Client: How can a small protein grip a site that mixes oily and aromatic side chains with charges of both signs? My target is a bacterial nucleoside 2-deoxyribosyltransferase.

Target sequence: MSVVLLPPTITPIHGPLVFLAGPIQGAPDWRAEAIRWFAEHAPSLVVASPRRPDRAGAFDYAAQVDWETHHLRRAAECGVILFWLPAEAVSTPGRAYAQTSRFELAEWKVRHERDGVRLVVGIGDGFSGARYIRHRFGQDCPRVPLVSSLPAVCAAAARLANSATGPRSRWLNWPSITTGISSPSRGIPD

Starting minibinder, 64 residues: MSSLFKGLSKDGLKAAQEFLKIRNEMFAKGIDPEDLNLVPEDMENYTDEQIQENFDEIRKKYLS

Computed backbone of the complex, before any changes:
């Protein structure tokens, strides 16, 4: 069984973490599909999903922000950040689809370039701006997997998380946040 | 439409971090920024000063 972390609960994390980044409003419920994929194909990975299915009761916005910050940091140190950028499913006049996700992608692209953060990107058919994103990632980040389907980006994330456990096992037991990542020089581009 | 802003460079990191800070502050006030159109479609052509002016206007309008 894969472990799925949802807001607002913060618990000790044991093992590599995959953070599911991407649009929520106007997007399909792609995180449910991704969670099923990891349960079936990579059940040892911990999955952090910022989308809560529960919409009843009081929503604590500050707790949501703290949860997202905590798990993004953990995934950057001891895991993988997965972006899925699906085409807009429900259009709302006056709303810019995926505007937060586009800024998040820009930030994590730079963090990958500077610090070696493990990043995988999937861009679905019909996502606006896909050509520019593919061009810039191909130009600046050739080691970041960039794929066109949700199963493919999930598989890329699983391979990247598991590759840290190679024969010499420098990454075999991704430690708790207190022991961090064991690759001190990977954040320097060259 | 929302072509990705050219801030995928090092200079774009500052703009992305500022937007996400604004988003988090709006969220904390119960304002969902995804219900608003906060990023002009031509923002990729803005200078750094124009980007900051846009963010200052958002802060003044929603976070003052």
């Amino acid at each position: 069984m894969s472990v799925v972390l949802l807001p607002p609960t913060i618990t000790p994390i044991h093992g590599p973490l995959v953070f599911l980044a991407g649009p929520i409003q106007g997007a399909p419920d792609w995180r449910a599909e991704a969670i099923r994929w990891f349960a079936e194909h990579a059940p040892s990975l911990v999955v952090a999903s910022p989308r809560r299915p529960d919409r009843a009761g009081a929503f604590d916005y500050a707790a949501q922000v703290d949860w997202e910050t905590h798990h993004l940091r953990r995934a950057a140190e001891c895991g993988v950040i997965l972006f899925w950028l699906p085409a807009e499913a429900v259009s709302t006049p006056g709303r810019a689809y995926a505007q937060t996700s586009r800024f998040e992608l820009a930030e994590w692209k730079v963090r990958h370039e500077r610090d070696g953060v493990r990043l995988v990107v999937g861009i679905g058919d019909g996502f606006s701006g896909a050509r520019y994103i593919r061009h810039r990632f191909g130009q600046d980040c050739p080691r970041v997997p960039l794929v066109s389907s949700l199963p493919a980006v999930c598989a890329a994330a699983a391979r990247l998380a598991n590759s840290a456990t190679g024969p010499r096992s420098r990454w075999l037991n991704w430690p708790s946040i207190t022991t961090g990542i064991s690759s001190p020089s990977r954040g320097i581009p060259d | 439409m929302s072509s990705l802003f050219k801030g995928l460079s090092k200079d774009g990191l500052k703009a992305a971090q500022e937007f996400l800070k604004i988003r988090n502050e709006m969220f904390a006030k119960g304002i969902d920024p995804e219900d608003l159109n906060l990023v002009p479609e031509d923002m990729e052509n803005y200078t750094d000063e124009q980007i900051q002016e846009n963010f200052d206007e958002i802060r003044k309008k929603y976070l003052s």

Consultant: It has to cover nonpolar surface without leaving buried polar groups unpaired. All structures and outcomes here are model predictions, untested by experiment. Each trial edits the working design, meaning the best binder so far. The starting one has no reliable placement on the target.

Client: Estimate whether K6E with N24D improves, impairs or maintains binding.

Consultant: Likely impairs, as modelled. Both edits make the binder more negative, one in a loop and one in helix 1. Neither version docks convincingly, so contacts cannot explain the decline.

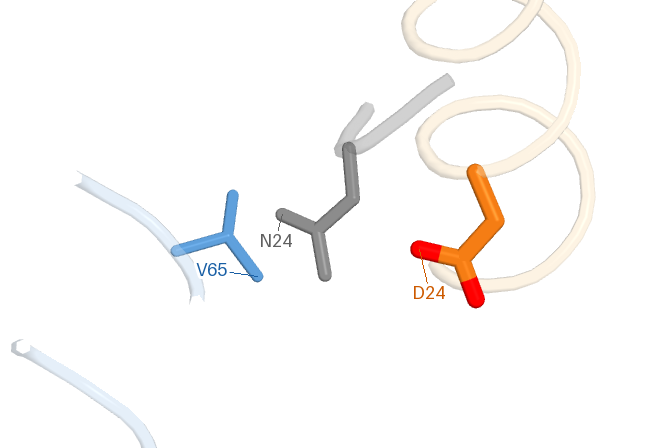
N24D near target Val65, with the old side chain gray, the new one orange and target residues blue. Only one of the repeated predictions is pictured each time, with dashes for its possible hydrogen bonds; the text counts only contacts that most of the models share.

Client: L8W, L20Y and G30M would impair recognition of the target. True?

Consultant: True, recognition is predicted to suffer. Loop positions 8 and 30 and helix position 20 all gain bulk, but the binder's placement remains too uncertain to suggest a cause.

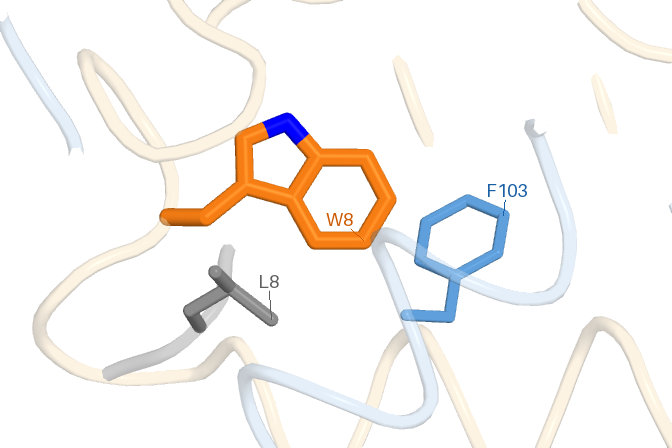
L8W near target Phe103, with the old binder laid onto the new pose.

Client: Are S9G and F27L predicted to strengthen binding?

Consultant: Yes, predicted binding strengthens, and both edits enter the working design. The binder now has a defined position: Leu27 in helix 1 rests against target Tyr61 and Val65, while loop Gly9 grazes target Tyr132 and Arg136. Leucine may fit that nonpolar patch better than a rigid ring, though either edit could be responsible.

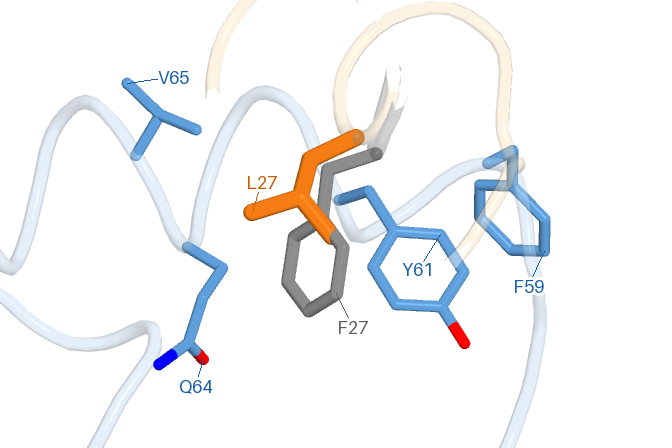
F27L among target Phe59, Tyr61, Gln64 and Val65.

Client: Should I expect G9E with D35L to leave binding intact, or change it?

Consultant: Expect a change for the worse. Gly9 only skimmed target Tyr132 and Arg136, as loop Asp35 did target Gln25, yet docking becomes uncertain. Such faint contacts do not explain the loss.

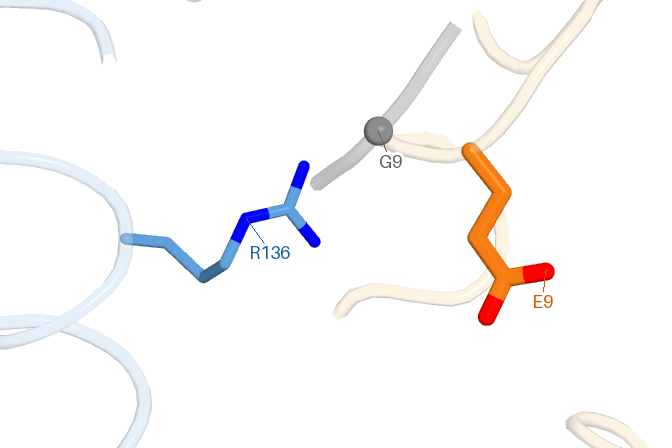
G9E beside target Arg136.

Client: Briefly, what is the expected effect of F5D with L8Y?

Consultant: They are expected to diminish binding. In the binder's opening loop, Phe5 lay against target Tyr132. Leu8 nestled among target Ala106, Lys109, Tyr132, Ile133, Arg136 and Phe137. The variant has no dependable placement, perhaps because aspartate removes nonpolar surface or tyrosine fits leucine's space poorly.

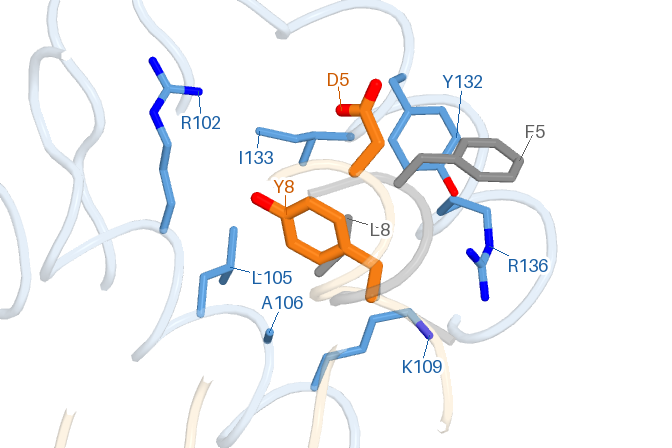
L8Y and F5D near target Ala106, Lys109, Tyr132 and Arg136.

Client: Estimate how K6E, G7V and E34I affect binding.

Consultant: They likely impair it severely, with no settled pose predicted. Loop Glu34 touched target Gln25 and hydrogen-bonded to target Thr100, including its backbone, which isoleucine's side chain cannot do. The other edits may contribute: Lys6 bonded through its backbone to target Tyr132, and Gly7 brushed target Ala106 and Tyr132.

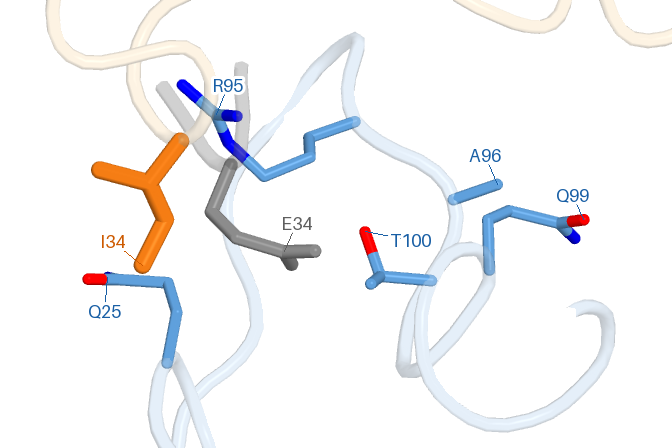
E34I near target Gln25, Gln99 and Thr100.

Client: L20G with L27S would impair recognition. True?

Consultant: True, and heavily so in the prediction, which leaves docking unresolved. Leu20 leaned on target Phe103, Glu104 and Glu107, and Leu27 on target Tyr61 and Val65. Shrinking both probably strips helix 1 of contact surface, and glycine may loosen the helix itself.

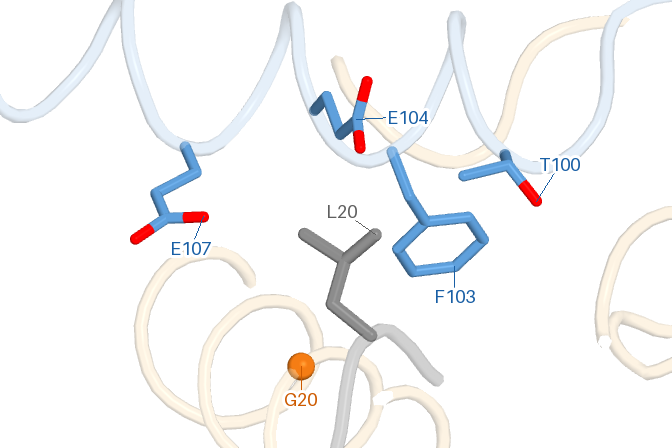
L20G facing target Thr100, Phe103, Glu104 and Glu107.

Client: Do L20Y, L38Y and V39Y strengthen predicted binding?

Consultant: No, predicted binding gets much weaker. Besides replacing Leu20, this alters loop residues Leu38 and Val39, whose backbones hydrogen-bonded to target Gln99; Val39 also met target Phe103. No clear pose survives, possibly because bulky rings displace the backbone that made those bonds.

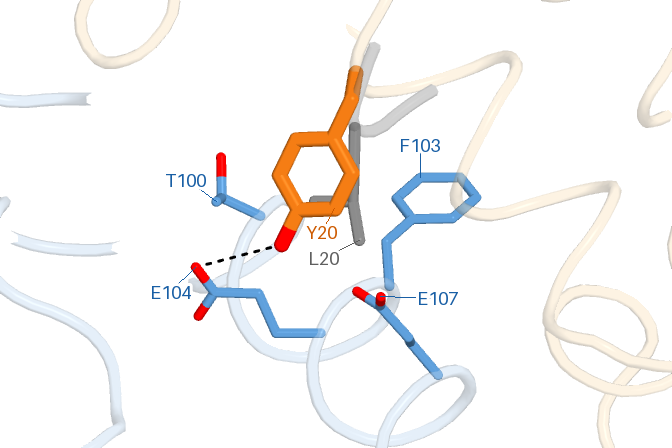
L20Y facing target Thr100, Phe103, Glu104 and Glu107.

Client: Should I expect F5L, F19L and N24Y to change binding?

Consultant: Expect a large change for the worse. Phe5 contacted target Tyr132; in helix 1, Phe19 covered target Gln99, Thr100 and Phe103, and Asn24 met target Val65. Placement is now unreliable, which could reflect the lost rings or crowding at position 24.

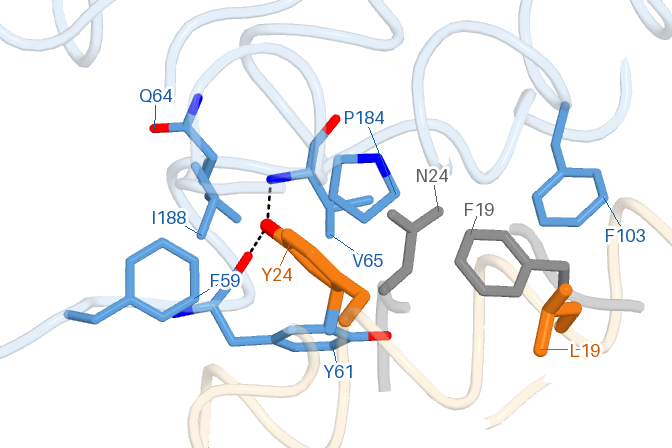
N24Y and F19L near target Tyr61, Val65 and Phe103.

Client: For my report, what is the expected effect of F19T with N24Q?

Consultant: They are expected to diminish binding greatly, leaving no convincing pose. Threonine is probably too small to replace Phe19 against target Phe103, and it suits helices poorly. Lengthening Asn24 beside target Val65 may also matter.

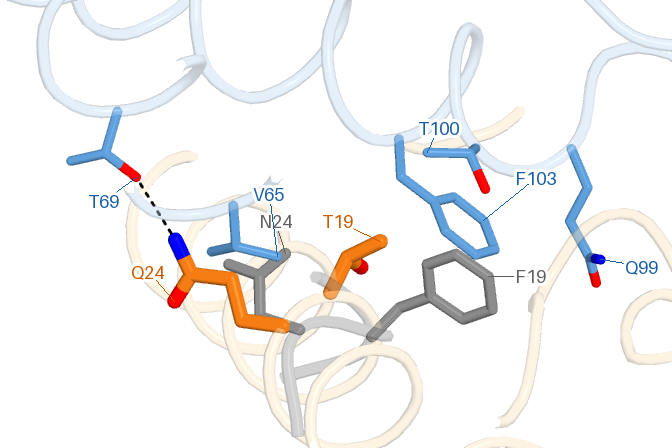
N24Q and F19T near target Val65, Gln99, Thr100 and Phe103.

Client: Estimate how L8E, D32E and E34D affect binding.

Consultant: They likely improve it greatly, as modelled, and all three join the working design. Asp34 keeps glutamate's hydrogen bonds to target Thr100, adds one to target Gln99, and bonds through its backbone to target Arg95. The shorter acid may draw this loop closer. Glu32 still touches target Gln25, but gives up Asp32's hydrogen bond there and its salt bridge to target Arg55.

Glu8 abandons leucine's pocket and only grazes target Arg136. Meanwhile binder Ser2 gains contact with target Tyr132, binder Phe5 with target Ala106, and the backbone of binder Pro33 bonds to target Gln99. These gains may outweigh the losses, but no single edit can take the credit.

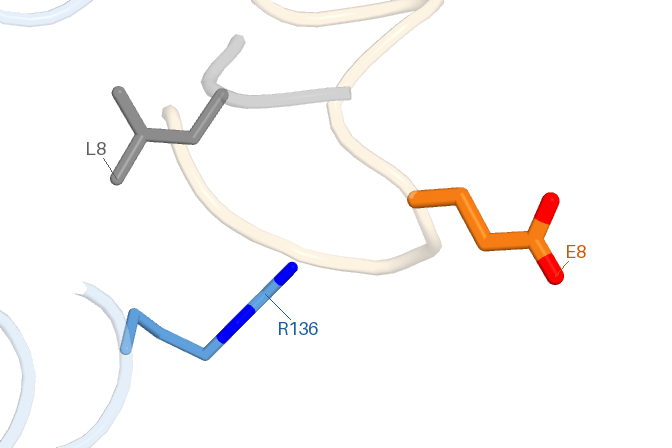
L8E near target Arg136, with the old binder laid onto the new pose.

Client: E8D, F19L and L20F would impair recognition. True?

Consultant: True, predicted recognition falls sharply. Glu8 hardly reached target Arg136, whereas Phe19 and Leu20 both pressed on target Phe103. The variant docks ambiguously, suggesting that a ring at position 20 cannot substitute for one at 19, since helix neighbors point in different directions.

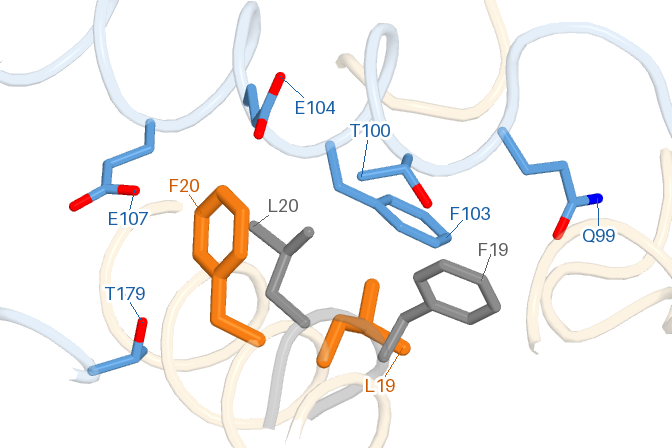
L20F and F19L near target Gln99, Phe103, Glu104 and Glu107.

Client: Are Q17K, F19W and N24D predicted to strengthen binding?

Consultant: Yes, predicted binding strengthens, and the working design takes these helix 1 edits. Where Gln17 brushed target Glu107 and Arg111, Lys17 forms a salt bridge with target Asp190. Trp19 keeps phenylalanine's contacts with target Gln99 and Phe103 and adds a hydrogen bond to target Thr100, plausibly through its ring NH. Asp24 stays against target Val65 and pairs with target Arg186.

The pose also shifts. Binder Glu44 and Phe55 reach target Tyr132 and Phe103 respectively, while binder Ser2 leaves target Tyr132 and binder Leu20 leaves target Phe103 and Glu104. N24D also featured in a losing trial, so its value may depend on its surroundings.

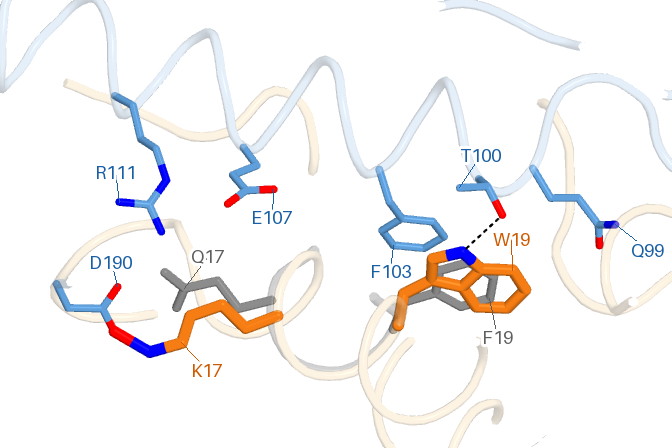
F19W and Q17K near target Thr100, Phe103 and Asp190.

Client: Should I expect A16W, W19L and N37R to leave binding intact?

Consultant: No, expect it to become far worse. Ala16 sat against target Phe103 and Glu107, where tryptophan may not fit, and leucine lacks Trp19's ring and its hydrogen bond donor for target Thr100. Loop Asn37 lay along target Arg95 and Ala96, bonding backbone to backbone with target Gly94. The variant cannot be placed reliably.

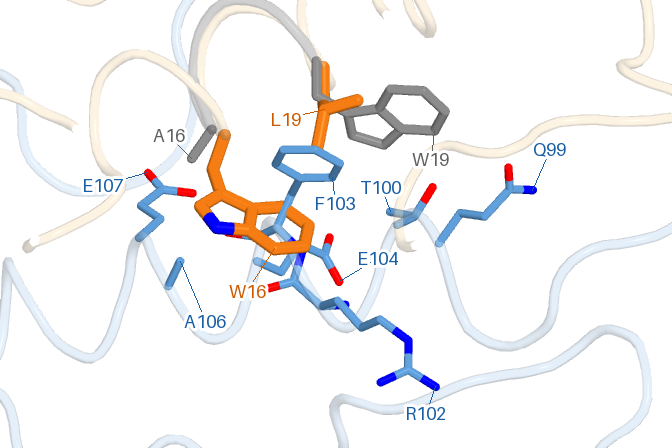
A16W and W19L near target Thr100, Phe103 and Glu107, with the variant laid onto the earlier pose.

Client: In short, what is the expected effect of D34L, V39Q and E41V?

Consultant: They are expected to diminish binding greatly, with no clear pose remaining. Asp34 hydrogen-bonded to target Thr100. Loop Glu41 formed a salt bridge with target Arg102 and hydrogen bonds with target Ser128 and the target's Tyr97 backbone. Nonpolar side chains cannot replace those links, while glutamine may suit Val39's place against target Phe103 poorly.

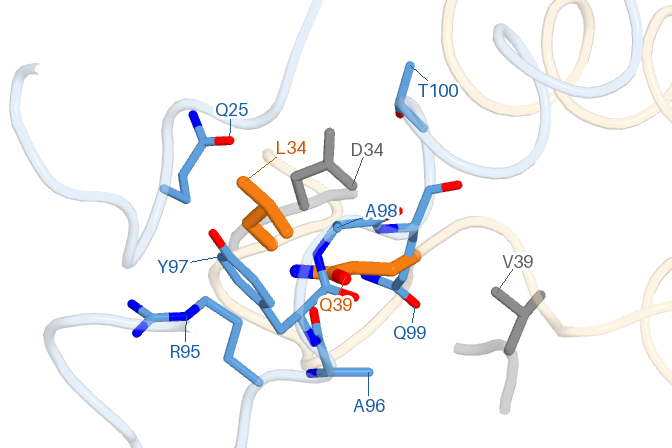
D34L and V39Q near target Gln25, Gln99 and Thr100, with the variant laid onto the earlier pose.

Client: Estimate how L13Y with L27Q affects binding.

Consultant: It likely impairs it, as modelled. Both keep their leucines' neighbors: target Glu107 and Val110 for Tyr13, and target Tyr61 for Gln27. Binder Asp24 gains a backbone hydrogen bond to target Tyr61, but binder Arg23 loses its salt bridge to target Glu68 and its contact with target Thr100. That loss, or glutamine's polarity, may explain the decline.

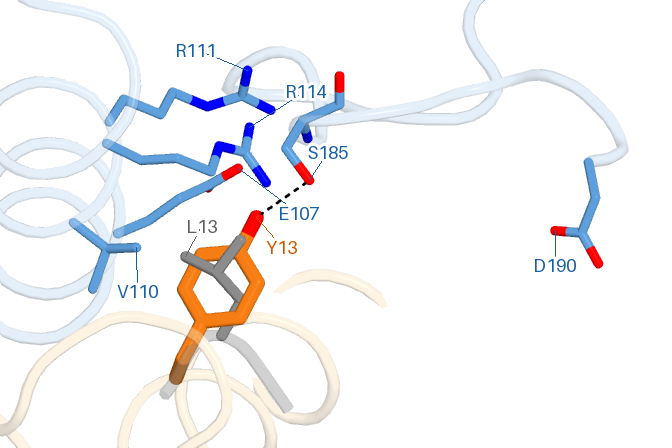
L13Y near target Glu107, Val110 and Arg111.

Client: R23L, L27Y and N37E would impair recognition. True?

Consultant: True, predicted recognition is far poorer, and placement becomes doubtful. Leucine cannot keep Arg23's salt bridge to target Glu68. Tyrosine may crowd target Tyr61, and glutamate may disturb Asn37's fit along target Gly94 to Ala96.

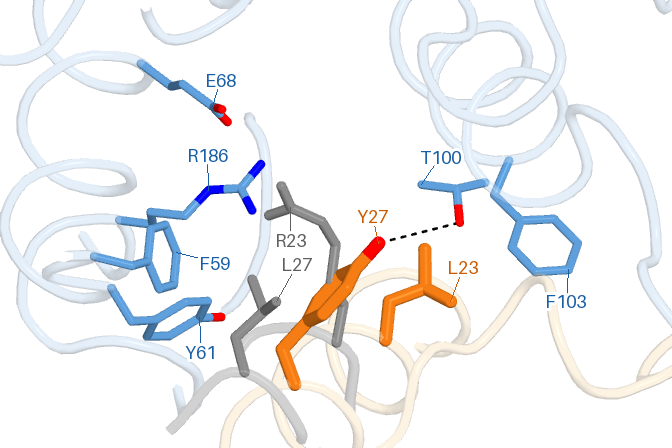
R23L and L27Y near target Tyr61, Glu68 and Arg186.

Client: Do D35H and F55S strengthen predicted binding?

Consultant: No, predicted binding gets much weaker, without a trustworthy pose. Asp35 only skirted target Gln25, Gly94 and Arg95, while Phe55 in helix 2 rested on target Phe103. Losing that ring may expose the patch or unsettle the binder's fold, though losing the acid could also count.

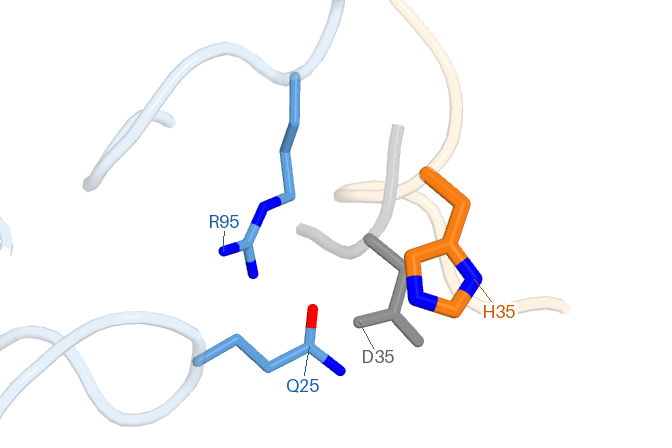
D35H beside target Gln25 and Arg95.

Client: Which design ranks best overall?

Consultant: The working design carrying L8E, S9G, Q17K, F19W, N24D, F27L, D32E and E34D. It ranks far above the start, with a confidently predicted interface.

Its sequence: MSSLFKGEGKDGLKAAKEWLKIRDEMLAKGIEPDDLNLVPEDMENYTDEQIQENFDEIRKKYLS

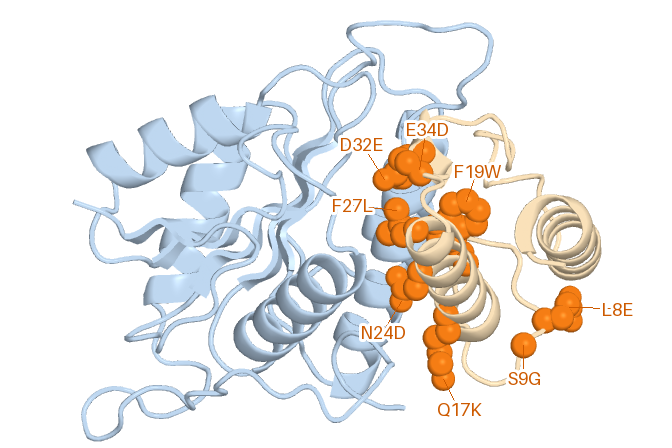
The whole complex, with the target pale blue, the binder pale orange and side chains that differ from the start as orange spheres.

Client: What does this target want from a binder?

Consultant: The predictions favor nonpolar cover around target Phe103: an aromatic at binder position 19, a small Ala16, and support from Phe5, Val39 and Phe55. They favor leucine at binder positions 20 and 27, the latter against target Tyr61.

They also favor a short acid at binder position 34 for target Thr100, and a loop backbone able to hydrogen-bond with target Gln99. Binder Lys17, Arg23, Asp24 and Glu41 supply opposite charges for target Asp190, Glu68, Arg186 and Arg102 respectively.

They disfavor losing the ring at binder position 19, putting rings at 20 or 27, and making 23, 34 or 41 nonpolar. Because the edits came in groups, each preference remains an inference.